Student: What surface does this minibinder cover on its target, an anti-sigma factor antagonist from Bacillaceae?

The target sequence: MNLTINVVNEQPSKSIVYLAGEIDAYTAPDLKEALIPLMRQEEQVVEVDLAEVNYMDSTGLGTFISALKSSKEYNSKLTLVNIQDCVLRLFQITGLDEIMDIRASIRGGSE

The starting binder, 88 residues long: QNDLTKKKEEGYRRLLRLLRFFDKNSSSKYNELAIKDKKTGKLYFIEWEKDEKTGKISVSLEDEKGNKVSTTVDSLEEIAEWVLKQIQ

Computed backbone of the complex, before any changes:
Amino acid sequence: MNLTINVVNEQPSKSIVYLAGEIDAYTAPDLKEALIPLMRQEEQVVEVDLAEVNYMDSTGLGTFISALKSSKEYNSKLTLVNIQDCVLRLFQITGLDEIMDIRASIRGGSE
Amino acid sequence: QNDLTKKKEEGYRRLLRLLRFFDKNSSSKYNELAIKDKKTGKLYFIEWEKDEKTGKISVSLEDEKGNKVSTTVDSLEEIAEWVLKQIQ
């Protein structure tokens, strides 16, 4: 299946990347092509919105690991927002939730 | 011999589990993993690639500042052993 990638550039140094679909070996290359160049802009703040991502595997995780590495190299910032529980568990199992800036959705709350 | 202990063994098992997870679920011969040393809070990036012809594995370890060391090993177990040796 596919991944839809929509990049919205907000203020001078902020981009929001809206993702919808599945992040796996078939879609990870497209995501990497969209995400890595943003991470290589110094001081860029990149938010990746995962609200519509309902599946991710280890190849998908590798994409975000590459982005994190680039963020350290170029002093940019990667934040993952609105992550669904099923995908969040993958970050938790691998310990990446302690490494990445993740702001999971608050279920049951209003906001 | 004596240094080992539960703490070292736990680190080895956890890293090996992560390596196996990425190796099993990867469609690429090239793999990436990020880990954090709990003692120092420092991040490390591990990359490895298996040569299908020889079975040898090229592995590199890079810190947040870009300092990189590399080796060749025969198994994921050896990656875990080597990485932990580098970051101690």
């Amino acid at each position: 299946m596919n991944l839809t990638i929509n990049v919205v550039n907000e203020q001078p140094s902020k981009s929001i990347v809206y993702l919808a679909g599945e992040i796996d070996a078939y879609t990870a290359p497209d995501l990497k092509e969209a995400l890595i160049p943003l991470m290589r802009q110094e001081e860029q703040v990149v938010e990746v919105d995962l609200a519509e991502v309902n599946y991710m595997d280890s190849t998908g995780l590798g994409t975000f690991i590459s982005a994190l590495k680039s963020s350290k190299e170029y002093n940019s910032k990667l934040t993952l927002v609105n992550i669904q529980d099923c995908v969040l568990r993958l970050f938790q199992i691998t310990g990446l939730d302690e490494i990445m800036d993740i702001r999971a959705s608050i279920r049951g709350g209003s906001e | 011999q004596n240094d080992l202990t539960k703490k070292k063994e736990e680190g080895y098992r956890r890293l090996l589990r992560l390596l196996r997870f990425f190796d099993k679920n990867s469609s690429s011969k090239y793999n990436e993993l990020a880990i954090k040393d709990k003692k120092t809070g420092k991040l490390y990036f591990i990359e490895w690639e298996k040569d299908e012809k020889t079975g040898k594995i090229s592995v590199s370890l890079e810190d947040e500042k870009g300092n990189k060391v590399s080796t060749t090993v025969d198994s994921l177990e050896e990656i875990a052993e080597w990485v932990l040796k580098q970051i101690q």

Tutor: It covers a mostly helical surface, where the target's hydrophobic L61, I65, L68 and I99 lie alongside polar S58, S66 and T94 and charged K32, K69 and E98. All the structures and binding outcomes we discuss are computed, not measured.

Student: In the first trial, what does K to Y at position 36 of the binder do to affinity?

Tutor: It reduces predicted affinity, so the starting design remains the incumbent, our best so far. On the binder's first strand, K36 hydrogen-bonds to the backbone of target E98 and rests against I99. With tyrosine, the binder cannot be placed reliably. Perhaps a rigid ring cannot reproduce lysine's flexible reach.

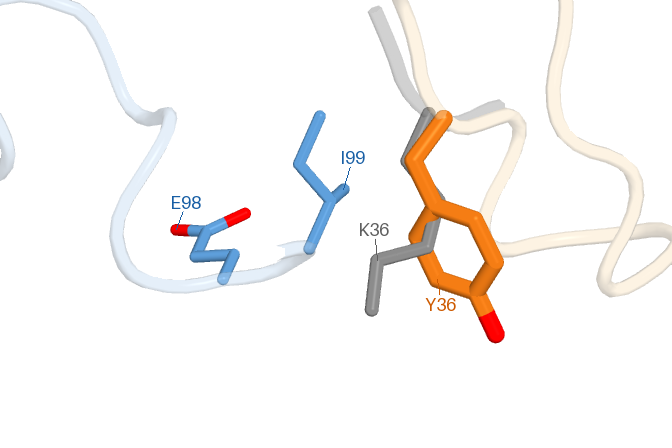
K to Y at position 36, with the old side chain gray, the new one orange, and target E98 and I99 blue. Dashes in these pictures mark polar contacts in a single prediction; the text goes by what most predictions agree on, which may be fewer bonds.

Student: Say we put in R to Q at position 14. Gain, loss, or no real change in binding?

Tutor: No real change is predicted, and the incumbent stays. R14, on the binder's first helix, only grazes target T94 and G95, and glutamine makes no lasting contact. There seems little to lose.

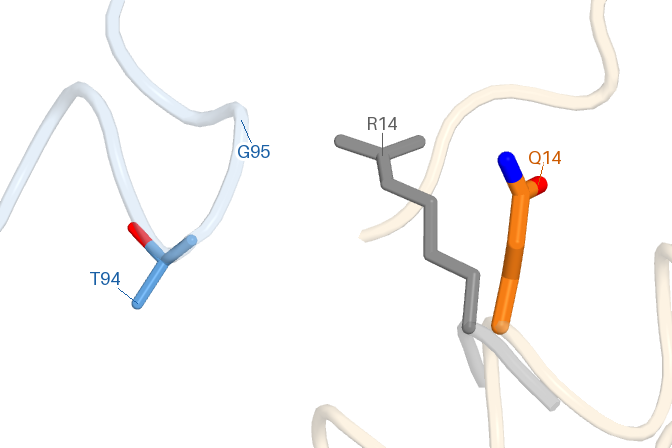
R to Q at position 14, with target T94 and G95.

Student: Any binding benefit from E to S at position 62?

Tutor: Yes, a predicted benefit, and this becomes the incumbent. On the binder's third strand, a salt bridge to target K69 gives way to a hydrogen bond with the same lysine. Binder E47 also pairs with K69, so the bridge may be dispensable, though that alone doesn't explain a gain.

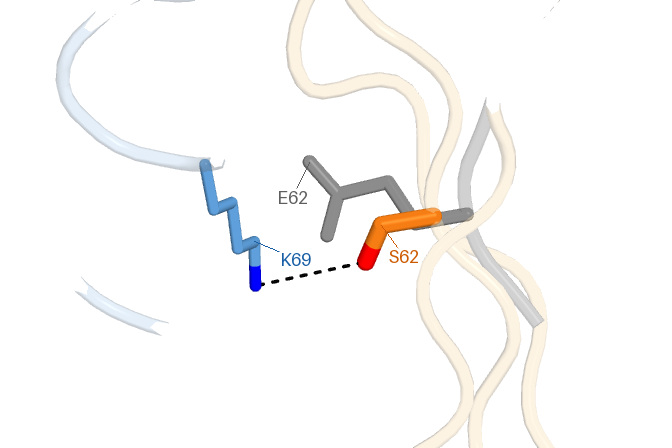
E to S at position 62, with target K69.

Student: Would S to W at position 62 make the binder better?

Tutor: Probably not; predicted binding looks unchanged, so serine stays. Tryptophan lies against target K69 instead of hydrogen-bonding to it. Lysine has a hydrocarbon stem as well as a charged tip, so one kind of contact may substitute for the other.

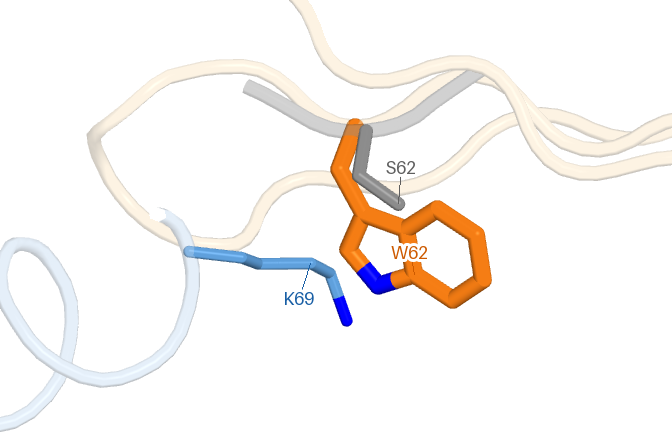
S to W at position 62, with target K69.

Student: What does S to D at position 62 do to affinity?

Tutor: It leaves computed affinity alone, and serine is kept. Aspartate restores a salt bridge to target K69 yet only matches serine. Removing negative charge therefore seems an unlikely reason for the earlier gain; glutamate in particular may fit less comfortably here.

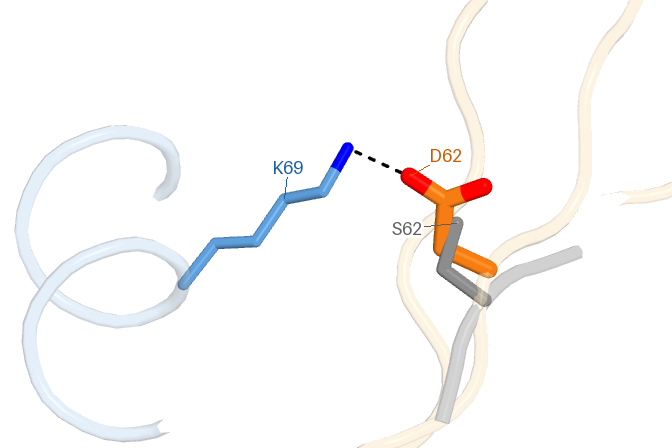
S to D at position 62, with target K69.

Student: Suppose the replacement is S to W at position 27. Gain, loss, or neither?

Tutor: Neither, by prediction, so it isn't adopted. In a binder loop, S27 hydrogen-bonds to target T59 through both backbone and side chain. Tryptophan instead leans on target A25 and Y26, apparently an even trade of polar bonds for packing.

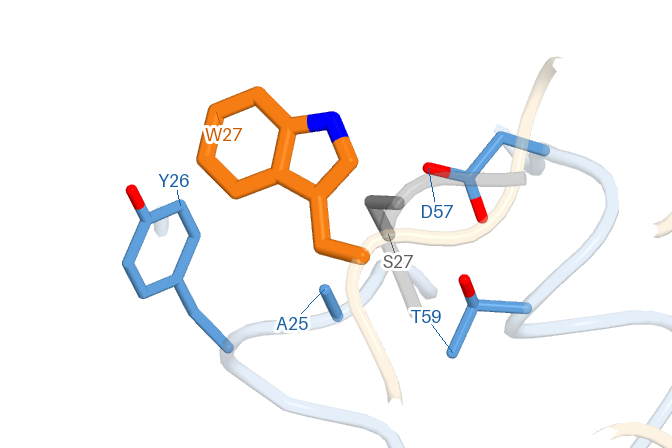
S to W at position 27, with target A25, Y26, D57 and T59.

Student: Does binding benefit from L to K at position 33?

Tutor: No, it's a severe predicted liability, and leucine stays. L33, on the binder's first strand, only brushes target I65, yet the lysine variant has no dependable bound arrangement. So slight a contact doesn't explain that. Leucine may support the binder's own core, where burying a charge would be costly.

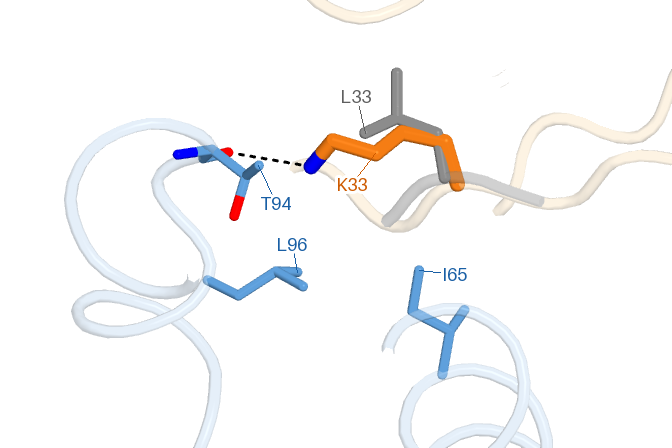
L to K at position 33, with target I65, T94 and L96.

Student: Would F to L at position 22 improve the binder?

Tutor: Probably not; modelled binding is about the same, and the incumbent stands. From the binder's first helix, F22 sits against target S58, L61, I65 and T94. Leucine merely skims S58 and T94, while binder L43 picks up target K72. That new contact might offset the lost packing.

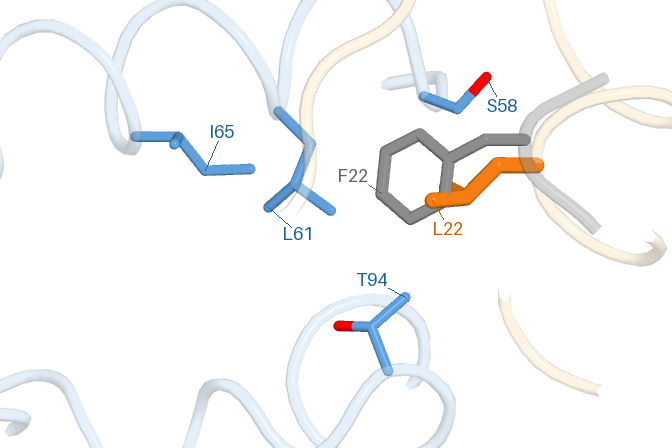
F to L at position 22, with target S58, L61, I65 and T94.

Student: How does K to R at position 50 affect affinity?

Tutor: Predicted affinity holds level, so lysine remains. Neither residue keeps contact with the target from this spot on the binder's second strand, and the positive charge is preserved.

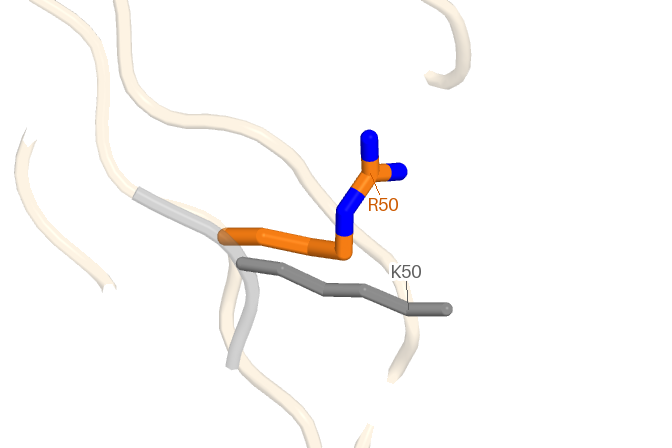
K to R at position 50, with no target residue near enough to draw.

Student: Say we make E to D at position 47. Does binding rise, fall or stay put?

Tutor: It's expected to stay put, and glutamate is retained. Either acid forms a salt bridge from the binder's second strand to target K69. The flexible lysine can presumably accommodate a shorter partner.

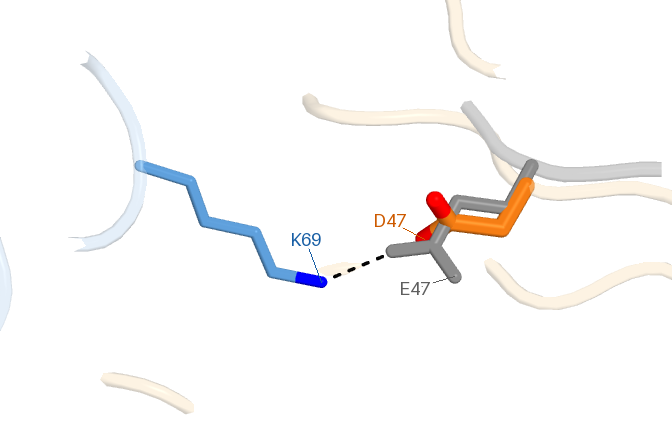
E to D at position 47, with target K69.

Student: Any benefit from R to Q at position 14, now that the incumbent carries S62?

Tutor: No benefit and no harm are predicted, so arginine stays again. In this trial, neither side chain engages the target steadily, consistent with a position on the fringe of the interface.

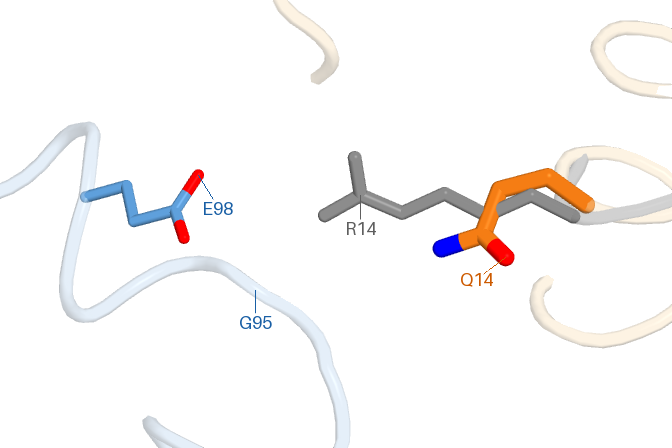
R to Q at position 14, with target G95 and E98.

Student: Would E to N at position 32 make the binder better?

Tutor: Probably, yes. The predicted gain is large, making this the incumbent. On the binder's first strand, E32 forms a salt bridge with target K32 and a hydrogen bond with S66. Asparagine gives up the bridge, keeps the S66 bond, hydrogen-bonds to the backbone of target G62, and nestles against G62 and I65. Glycine leaves a helix surface open, which may suit a shorter, neutral side chain that is cheaper to bury.

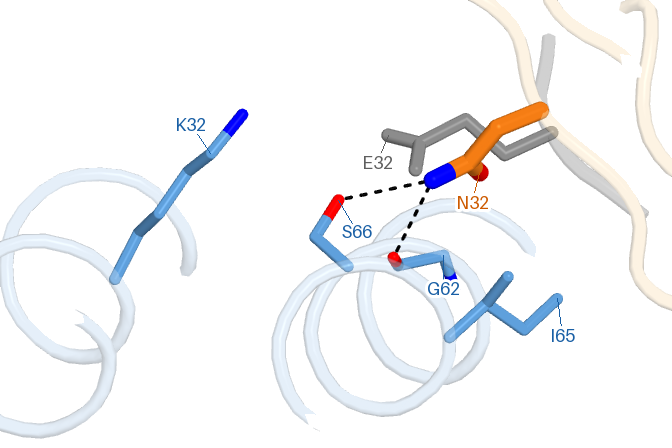
E to N at position 32, with target K32, G62, I65 and S66.

Student: And what does N to I at position 32 do to affinity?

Tutor: It raises predicted affinity, and isoleucine is carried forward. Asparagine's hydrogen bonds go, but isoleucine fits against target G62, I65 and S66. Binder Y30 also gains contact with target A28, and binder F45 with target K72. Close, uncharged packing seems to matter more here than hydrogen bonds, which must repay the cost of shedding water.

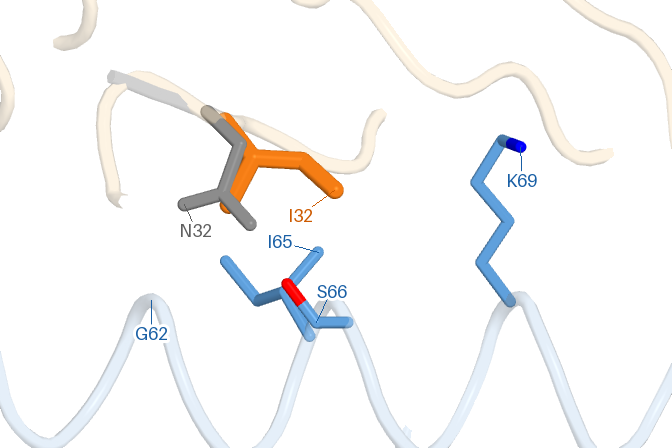
N to I at position 32, with target G62, I65, S66 and K69.

Student: Say we introduce L to R at position 18. Gain, loss, or no real change?

Tutor: A large predicted loss, so the incumbent holds. L18, on the binder's first helix, rests on target T94. Arginine still does, and adds a hydrogen bond to its backbone. Meanwhile, target K72 loses its contact with binder F45 and its salt bridge with binder E64, lying against L43 and E64 instead. A long, charged residue may unsettle the wider fit by more than a new bond repays.

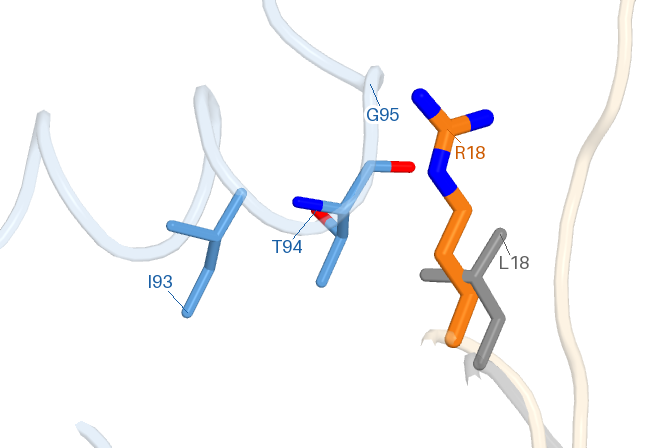
L to R at position 18, with target I93, T94 and G95.

Student: Any binding benefit from F to L at position 45?

Tutor: None. It's a major predicted liability, and the replacement is dropped. From the binder's second strand, F45 spans target I65, L68, K69 and K72. Leucine yields no trustworthy complex, so its contacts are unknown. It is hydrophobic too, but probably lacks the breadth to cover that stretch of helix.

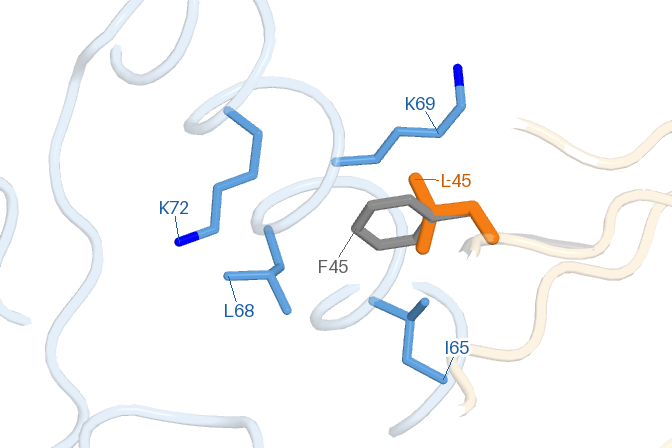
F to L at position 45, laid onto the earlier design's pose, with target I65, L68, K69 and K72.

Student: Would K to W at position 36 be an improvement?

Tutor: Probably not; computed binding looks far worse, and lysine stays. Tryptophan still touches target I99 but loses the hydrogen bond to the E98 backbone. Binder K38 gains a salt bridge to E98, yet binder F21 loses target L61, and binder Y30 loses target A28 and K32. Together with the tyrosine trial, this suggests the site prefers a slender hydrogen-bond donor to a ring.

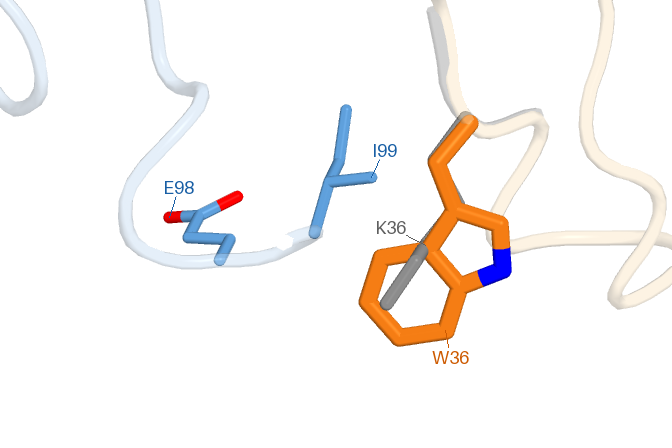
K to W at position 36, with target E98 and I99.

Student: What happens to affinity with F to V at position 45?

Tutor: It's predicted to fall sharply, so phenylalanine is kept. Where the ring covers target I65, L68, K69 and K72, valine leaves the binder without a reliable placement. It is smaller still than leucine, supporting the idea that this position needs a broad side chain.

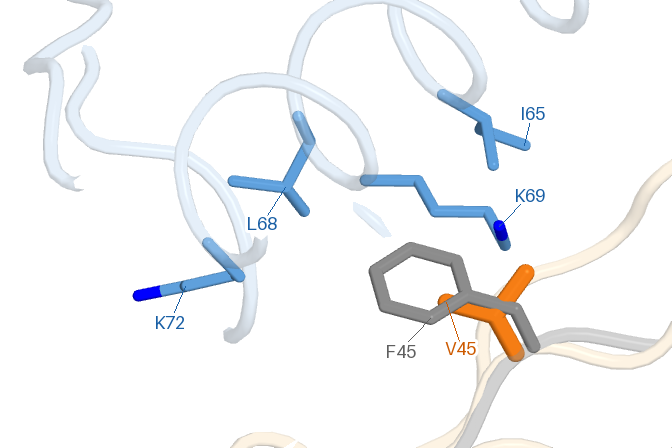
F to V at position 45, with target I65, L68, K69 and K72.

Student: Suppose we make L to T at position 18. Gain, loss, or neither?

Tutor: A predicted loss, though milder than with arginine, and leucine remains. Threonine keeps contact with target T94, but binder Y30 parts from target K32, and target K72 loses both F45's packing and E64's salt bridge. Both replacements are more polar than leucine, whose hydrophobic shape may help seat the binder as a whole.

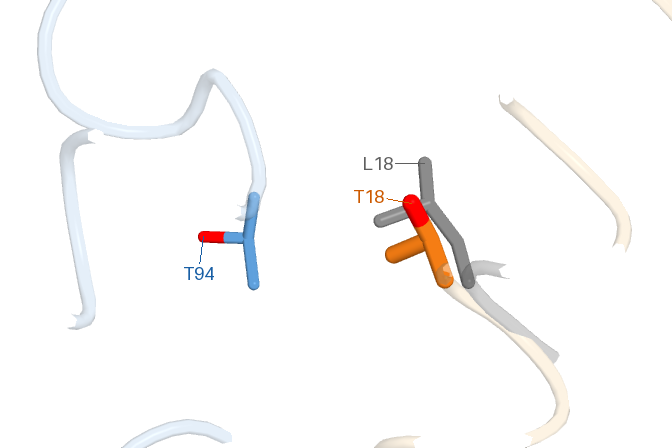
L to T at position 18, with target T94.

Student: Which design is best overall?

Tutor: The one carrying E to S at position 62 and E to I at position 32, reached through asparagine. Its predicted binding is far better than the start's, and its interface is modelled with confidence.

Its sequence: QNDLTKKKEEGYRRLLRLLRFFDKNSSSKYNILAIKDKKTGKLYFIEWEKDEKTGKISVSLSDEKGNKVSTTVDSLEEIAEWVLKQIQ

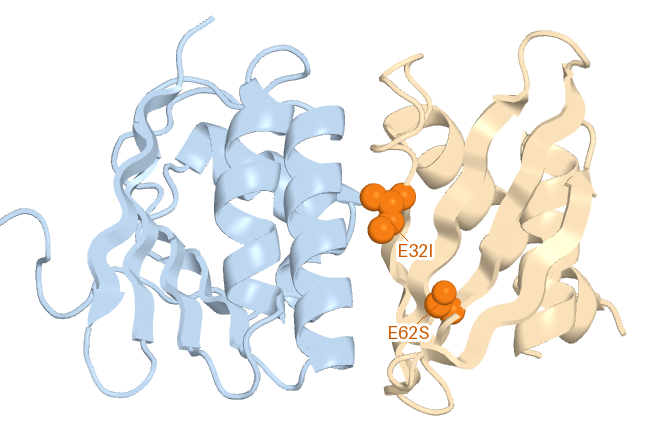
The whole final complex, with the target pale blue, the binder pale orange, and side chains that differ from the start as orange spheres.

Student: So what does this target want from a binder?

Tutor: The predictions favor close packing along the target helix from G62 to K72. That means a compact, neutral residue at binder position 32, with isoleucine the best tried, and a broad ring at 45. They also favor leucine at 18 against target T94, lysine at 36 reaching the backbone of target E98, and leucine over lysine at 33.

Binder F21 and F22 cover target L61 and T94, although 22 tolerates leucine. Near target K69, either acid serves at binder position 47, while serine, aspartate and tryptophan do about equally well at 62.

The predictions argue against glutamate at binder positions 32 and 62, smaller aliphatic residues at 45, aromatics at 36, and polar or charged residues at 18. They also caution against judging a replacement by its salt bridges or hydrogen bonds alone, since each improvement here gives up such an interaction.